# Side-chain substitutions in a nanobody against NfuA

The target was the 4Fe-4S-binding domain of the Fe-S cluster biogenesis protein NfuA from Actinomycetes.

Target sequence: MTIDQAQLEQLKQTLQADDYRLDVDVQGDSADVAIVAGPDACEECLVPKPLMQSMLAPVLGVQPDSIRLTYPTDKA

Starting nanobody, numbered sequentially along the chain: QVKLEESGGGLVQAGGSLRLSCAASGSTSNIMIMGWFRQAPGKEREFVADINLGKDYTYYADSVKGRFTIYRDNYKNTVYLQMNSLKPEDTAVYYCNAVLPSSFTPYWGQGTQVTVSS

Predicted complex (target, then binder):
Amino acid sequence: MTIDQAQLEQLKQTLQADDYRLDVDVQGDSADVAIVAGPDACEECLVPKPLMQSMLAPVLGVQPDSIRLTYPTDKA
Amino acid sequence: QVKLEESGGGLVQAGGSLRLSCAASGSTSNIMIMGWFRQAPGKEREFVADINLGKDYTYYADSVKGRFTIYRDNYKNTVYLQMNSLKPEDTAVYYCNAVLPSSFTPYWGQGTQVTVSS
């Protein structure tokens, strides 16, 4: 599986403009992804998780339902 | 920005088929994702399917896999949801959405009612 590094950087920059950090760990055909909100981020403004998975999947070279996605609004 | 217009909803008997359409207009050149959510009375809006317009990558909720197909028109910002083998539990208002790369806040349409009678 090949990560599209250029597209991944673009997604990171888009999130950073709204004060989010994107942490990605791809493991074979699955991935752990966390989105971390900075102090200026709107935690409740992110798209629903299925849309984020669909945006990330082709960039990470995995299927959307193989992404374990953590949002800032997830329960502690 | 972006205006989304759904069509194709209606009343259909169980086992039947419908095709929903969603046409995007306005500042549409950079739409990244188009897709569908649905909301039944008294329930939360739930994901149905989407398509990544750059790569034609598709994603479906488990409840509709094998029955619904999302696809796009190559020359228009229009996506379709082909719904086959419809069940009464598919009854809902179906909402089109669009996501742009400049903002992670989706645009929503007004919704189209789909009613599946038993």

All structures and changes in binding were predicted by computation, and none was confirmed by measurement.

## Round 1: D50H, Y57I and F104L

With D50H, Y57I and F104L included, the binder was predicted to fall far short of the starting design. Its CDR2 Asp50 had hydrogen-bonded to target Ser54, and its Tyr57 had rested on target Pro58. In CDR3, Phe104 had nestled among the target's Leu11, Thr14, Leu15, Met52 and Met55, a largely hydrophobic patch suited to an aromatic ring. The variant could not be placed reliably, leaving the cause open.

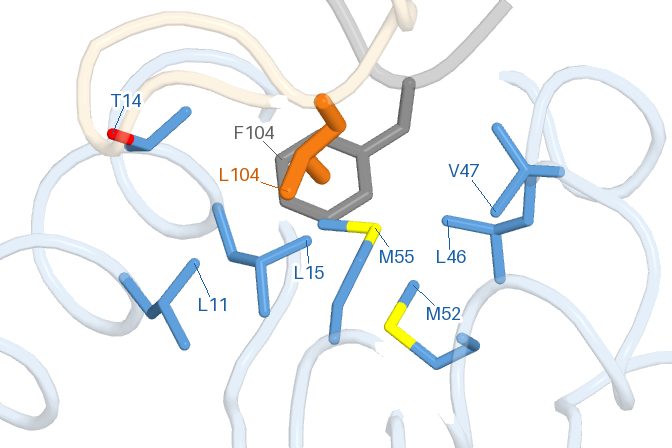
F104L near target Leu11, Leu15, Met52 and Met55, with the old side chain gray, the new one orange and target residues blue. Throughout, dashed lines are the polar contacts of just the one model drawn; only those that persist from model to model count as bonds in the text.

## Round 2: N52L, N97D and V99Y

The predicted effect of N52L, N97D and V99Y was strongly unfavorable. The binder's Asn52 had only grazed the target, but its CDR3 Asn97 and Val99 had both met target Leu51. A charge and a bulky ring may have suited that nonpolar surface poorly, though the variant's position was too uncertain to tell.

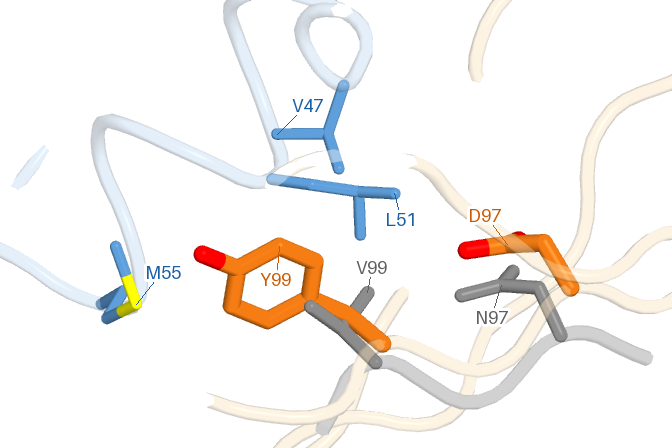
V99Y and N97D beside target Val47, Leu51 and Met55.

## Round 3: Y59H and F104V

The computed affinity of the Y59H and F104V variant came out about even with the starting design, which was retained. Binder Val104 largely lost the hydrophobic patch. In CDR2, His59 kept tyrosine's packing against target Pro50 and Pro64 and added hydrogen bonds to target Ser54, Asp65 and the Pro50 backbone. These gains may have offset the missing phenyl ring.

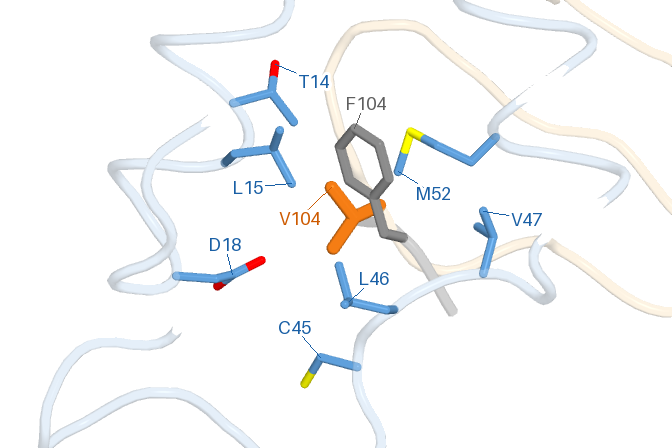
F104V with target Thr14, Leu15, Val47 and Met52.

## Round 4: D50L and F104L

With D50L and F104L, the modelled interface was likely worse than the starting one. Leucine at binder position 50 could not supply aspartate's hydrogen bond to target Ser54, and at 104 it offered less surface than phenylalanine. No dependable binding arrangement emerged, so neither explanation could be checked.

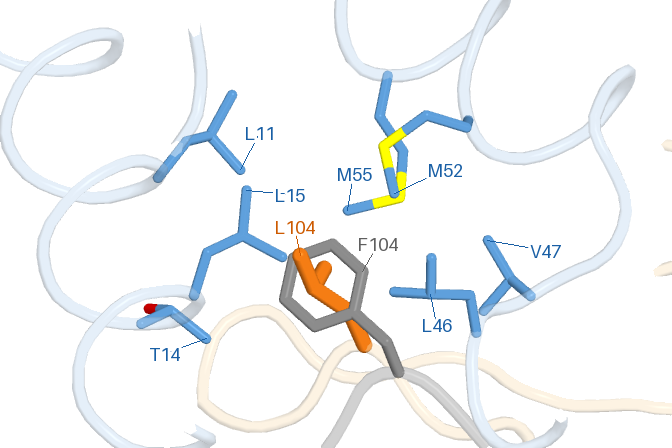
F104L among target Leu11, Thr14, Leu15, Met52 and Met55.

## Round 5: K55Y and Y57V

The K55Y and Y57V variant was predicted to bind more strongly than the starting design, and became the best design so far. In CDR2, Lys55 had formed a salt bridge with target Asp4 and touched target Pro58. Tyr55 hydrogen-bonded to that aspartate and covered both Pro58 and Val59 of the target, plausibly a better match for a site mixing polar and nonpolar groups.

Binder Val57 made no lasting contact, unlike the tyrosine it replaced. Elsewhere, binder Ser103 gained a hydrogen bond to target Asp18, while binder Lys65 lost its salt bridge to target Asp65.

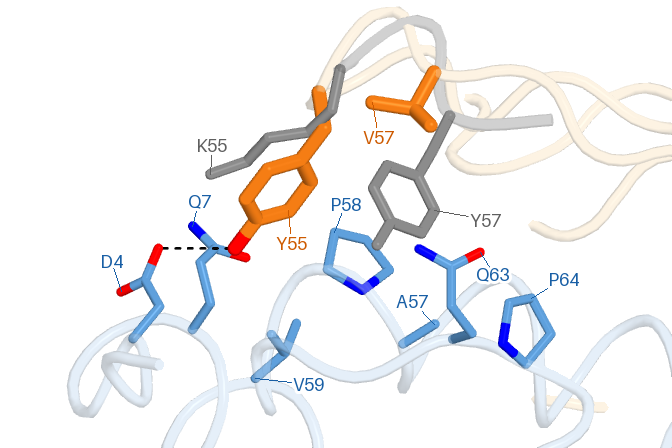
K55Y and Y57V near target Asp4, Pro58, Val59 and Pro64.

## Round 6: P101F

With P101F in CDR3, the binder was expected to track the best design so far closely, and the substitution was not kept. The backbone hydrogen bond to target Thr14 survived and the new ring reached target Gln10, but binder Ser103 lost its bond to target Asp18, perhaps cancelling the gain.

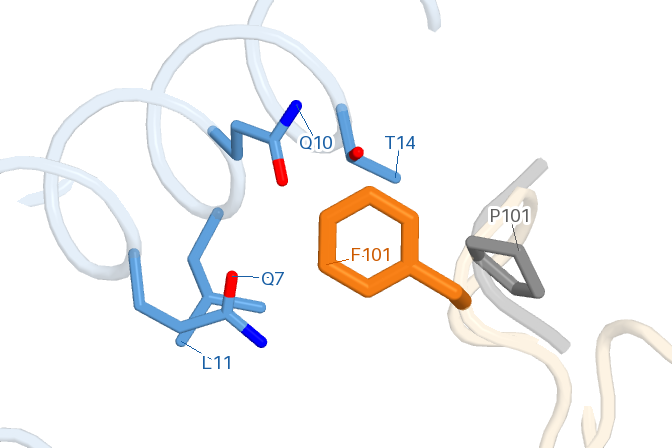
P101F beside target Gln10 and Thr14.

## Round 7: I33W and Y59Q

Together, I33W and Y59Q had a strongly unfavorable predicted effect. The binder's CDR1 Ile33 had lain against target Ser54 and Met55, and its Tyr59 against target Ser54 and Pro64. Tryptophan may have crowded the target helix while glutamine gave up a flat packing surface, but the complex was too uncertain to show either.

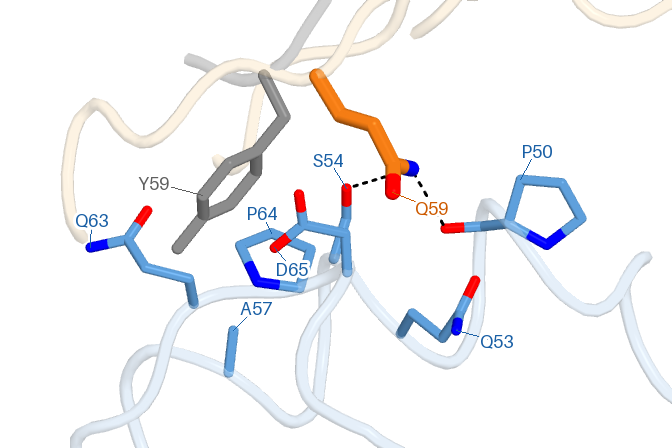
Y59Q near target Pro50, Ser54, Pro64 and Asp65.

## Round 8: I33N, Y55H and S102L

The predicted affinity of the I33N, Y55H and S102L variant came out behind the best design so far. Binder Asn33 traded nonpolar packing for a hydrogen bond to target Ser54. The shorter His55 still touched target Pro58 but lost target Asp4 and Val59. Leu102 in CDR3 picked up target Gln10, apparently too little compensation.

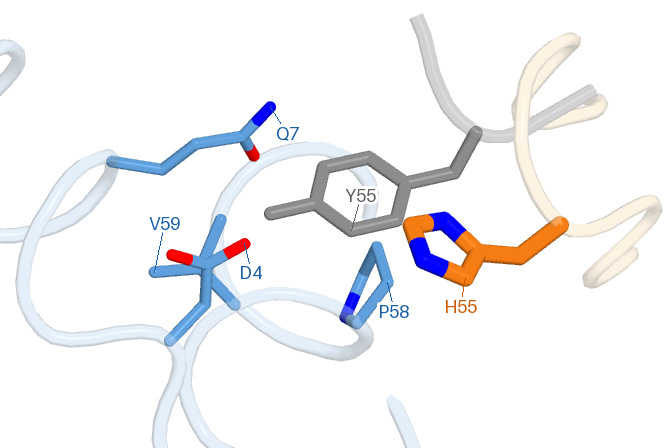
Y55H with target Asp4, Pro58 and Val59.

## Round 9: P106Q

With P106Q, the computed interface was likely better than that of the best design so far, and the substitution was carried forward. Gln106 in CDR3 leaned on target Val47 just as proline had. Farther away, binder Tyr59 exchanged target Ser54 for Pro50, Gln53 and Asp65, while binder Asn97 and Pro101 lost contacts. Removing proline's backbone constraint may have let the nanobody settle differently, but the local contacts did not explain the gain.

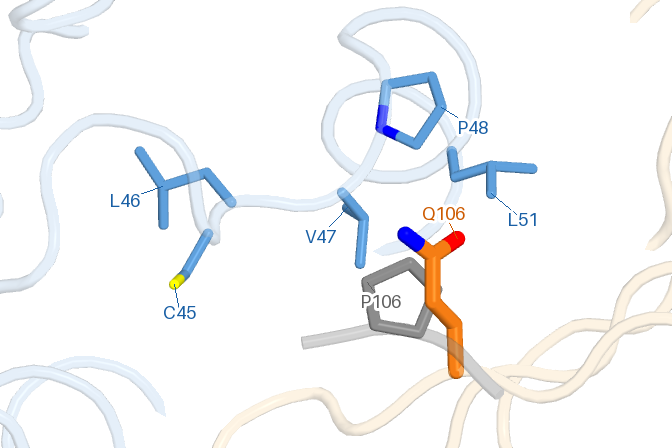
P106Q beside target Val47, Pro48 and Leu51.

## Round 10: I33T and F104G

The I33T and F104G variant was modelled as binding far less strongly than the best design so far. Binder Thr33 only brushed target Met55, and Gly104, having no side chain, left the hydrophobic patch uncovered. Shrinking both nonpolar residues probably removed too much buried surface.

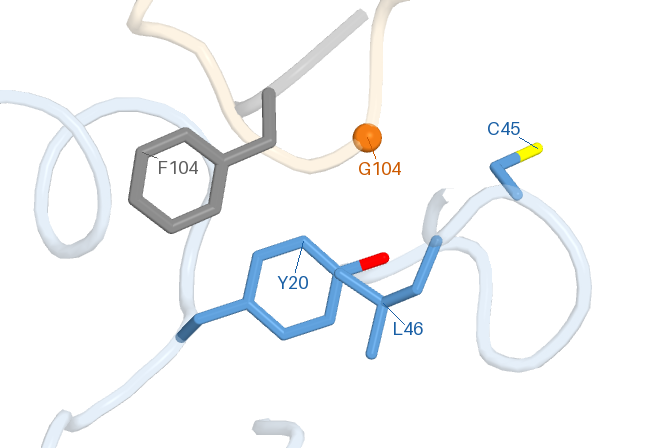
F104G near target Tyr20, Cys45 and Leu46, with the old binder laid onto the new pose.

## Round 11: I33L, Y59E and P101R

Carrying I33L, Y59E and P101R, the binder was predicted to underperform the best design so far. Its Leu33 added target Leu51 to isoleucine's contacts, and its Arg101, like proline, hardly met target Thr14. Binder Glu59 lost most of tyrosine's packing and put a negative charge near target Asp65, making repulsion a plausible contributor.

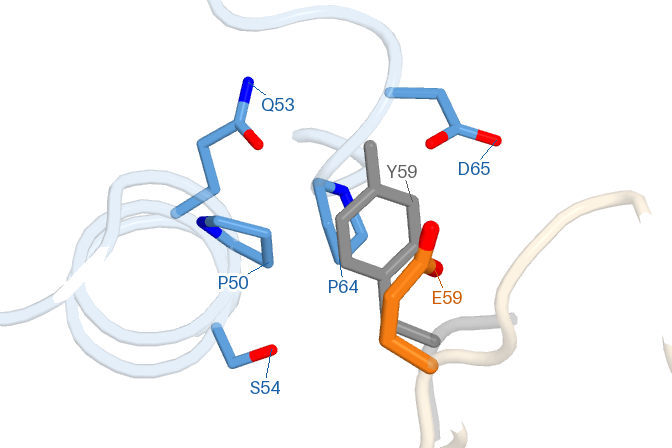
Y59E with target Pro50, Gln53, Pro64 and Asp65.

## Round 12: T28V, M32L and I33L

The predicted effect of T28V, M32L and I33L, all in CDR1, was favorable, and this variant became the best design so far. Binder position 28 made no stable contact before or after, and Leu32 mostly lost methionine's contact with target Met55. Leu33 again spanned target Leu51, Ser54 and Met55, and the binder's framework Phe47 also reached that leucine. Better hydrophobic coverage could explain the gain, although no substitution was tested alone.

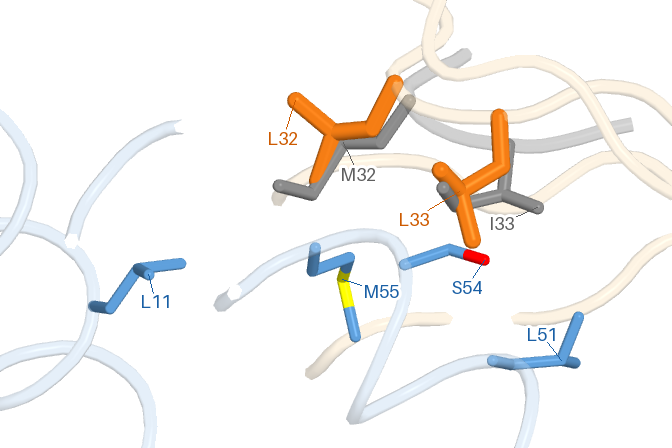
I33L and M32L near target Leu51, Ser54 and Met55.

## Round 13: S103I and F104Y

The expected affinity of the S103I and F104Y variant came out far behind the best design so far. Binder Ile103 hydrogen-bonded to target Asp18 through its backbone, but put a nonpolar side chain against that charge in place of serine's hydroxyl. Binder Tyr104 lost target Thr14 and brought a hydroxyl to the hydrophobic patch. Either mismatch could have been costly.

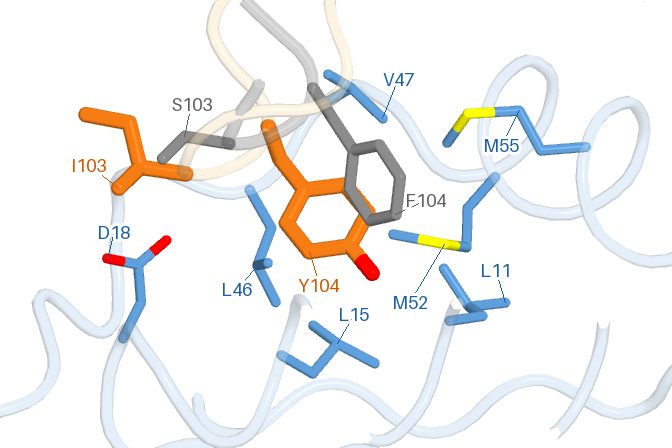
F104Y and S103I with target Leu11, Leu15, Asp18, Met52 and Met55.

## Round 14: L33I, S103A and F104P

With L33I, S103A and F104P, the modelled interface was likely much worse than that of the best design so far. Binder Ile33 kept leucine's contacts, which suggested that the trouble lay in CDR3. There, Ala103 lost the bond to target Asp18 and paired its backbone with that of target Val47, while Pro104 left the hydrophobic patch for target Tyr20 and Cys45.

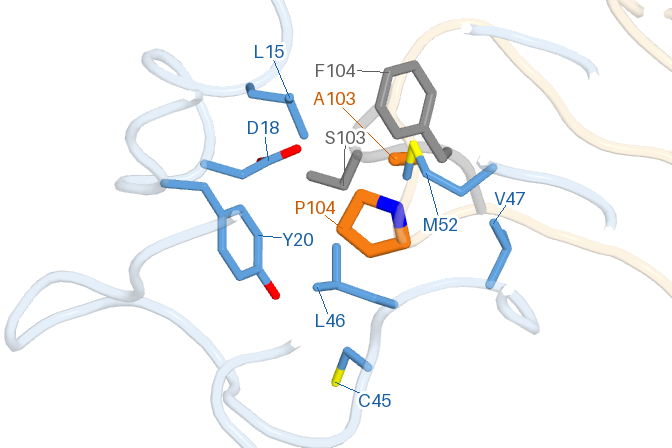
F104P and S103A near target Asp18, Tyr20, Cys45 and Val47, with the old binder laid onto the new pose.

## Round 15: N52E

The N52E variant was predicted to bind less strongly than the best design so far. In CDR2, Asn52 had hydrogen-bonded to the backbone of target Ser54. Glu52 merely lay against target Ser54 and Pro58, and binder Leu33 lost target Ser54 and Met55. A longer side chain unable to donate a hydrogen bond probably fitted poorly here.

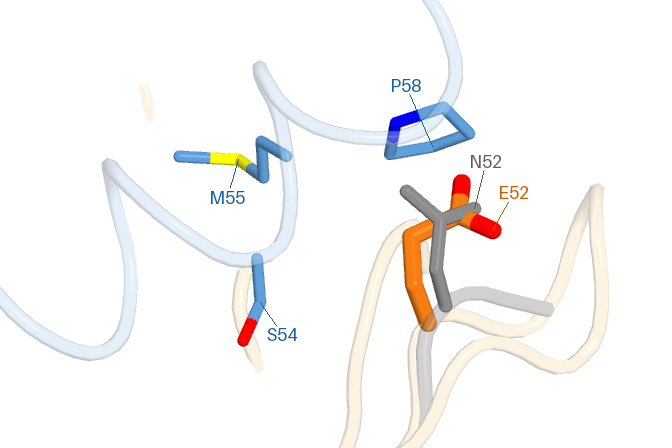
N52E beside target Ser54, Met55 and Pro58.

## Round 16: L33Y, T58F and P101F

With L33Y, T58F and P101F included, the binder was expected to lag far behind the best design so far. Its Tyr33 retained only target Leu51, and its Asn52 lost the bond to the target backbone. Binder Phe58 found no lasting partner, while Phe101 again met target Gln10. Since P101F alone had been about neutral earlier, a poorly fitting ring at position 33 was a likelier cause.

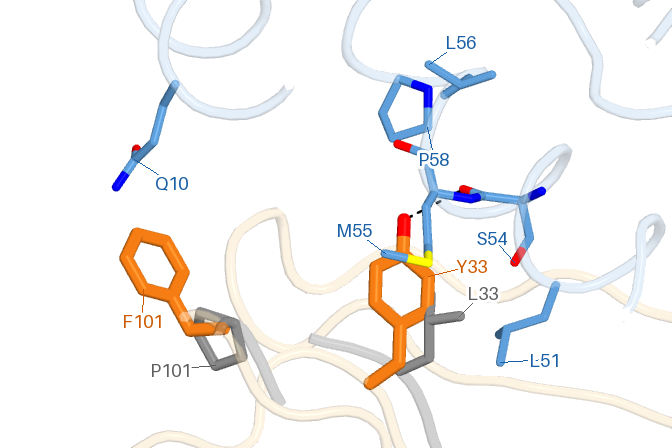
L33Y and P101F with target Gln10, Leu51, Ser54 and Met55.

## What the predictions favored

The best design overall came from round 12 and carried T28V, M32L, I33L, K55Y, Y57V and P106Q. Its interface was modelled with confidence, and its predicted binding was far better than that of the starting design.

Final sequence: QVKLEESGGGLVQAGGSLRLSCAASGSVSNILLMGWFRQAPGKEREFVADINLGYDVTYYADSVKGRFTIYRDNYKNTVYLQMNSLKPEDTAVYYCNAVLPSSFTQYWGQGTQVTVSS

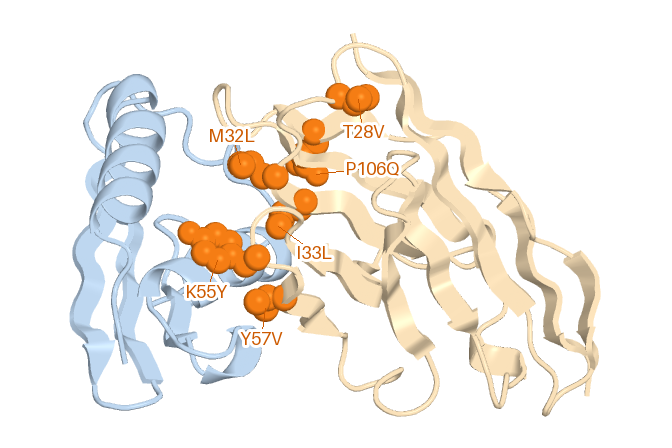
The final complex, with the target pale blue, the binder pale orange and side chains that differ from the start as orange spheres.

The predictions favored nonpolar coverage of the target's helices. Binder Phe104 covered target Leu11, Leu15, Met52 and Met55, while the binder's aliphatic Leu33 and framework Phe37 and Phe47 surrounded target Leu51. Binder Tyr55 and Tyr59 combined packing on target prolines with hydrogen bonds to target Asp4 and Gln53, respectively. Val57 and Gln106 on the binder added contacts with target prolines and Val47, respectively.

Small polar side chains suited the remaining sites, with binder Asp50 and Asn52 bonding to target Ser54 and binder Ser103 to target Asp18. Binder Lys65 again paired with target Asp65 in the final design.

Mostly on the evidence of combined substitutions, the predictions argued against aromatic or small polar residues at binder position 33, and against glutamate at 52 or 59. They also favored keeping Phe104, whose replacement broke even only when valine was accompanied by His59.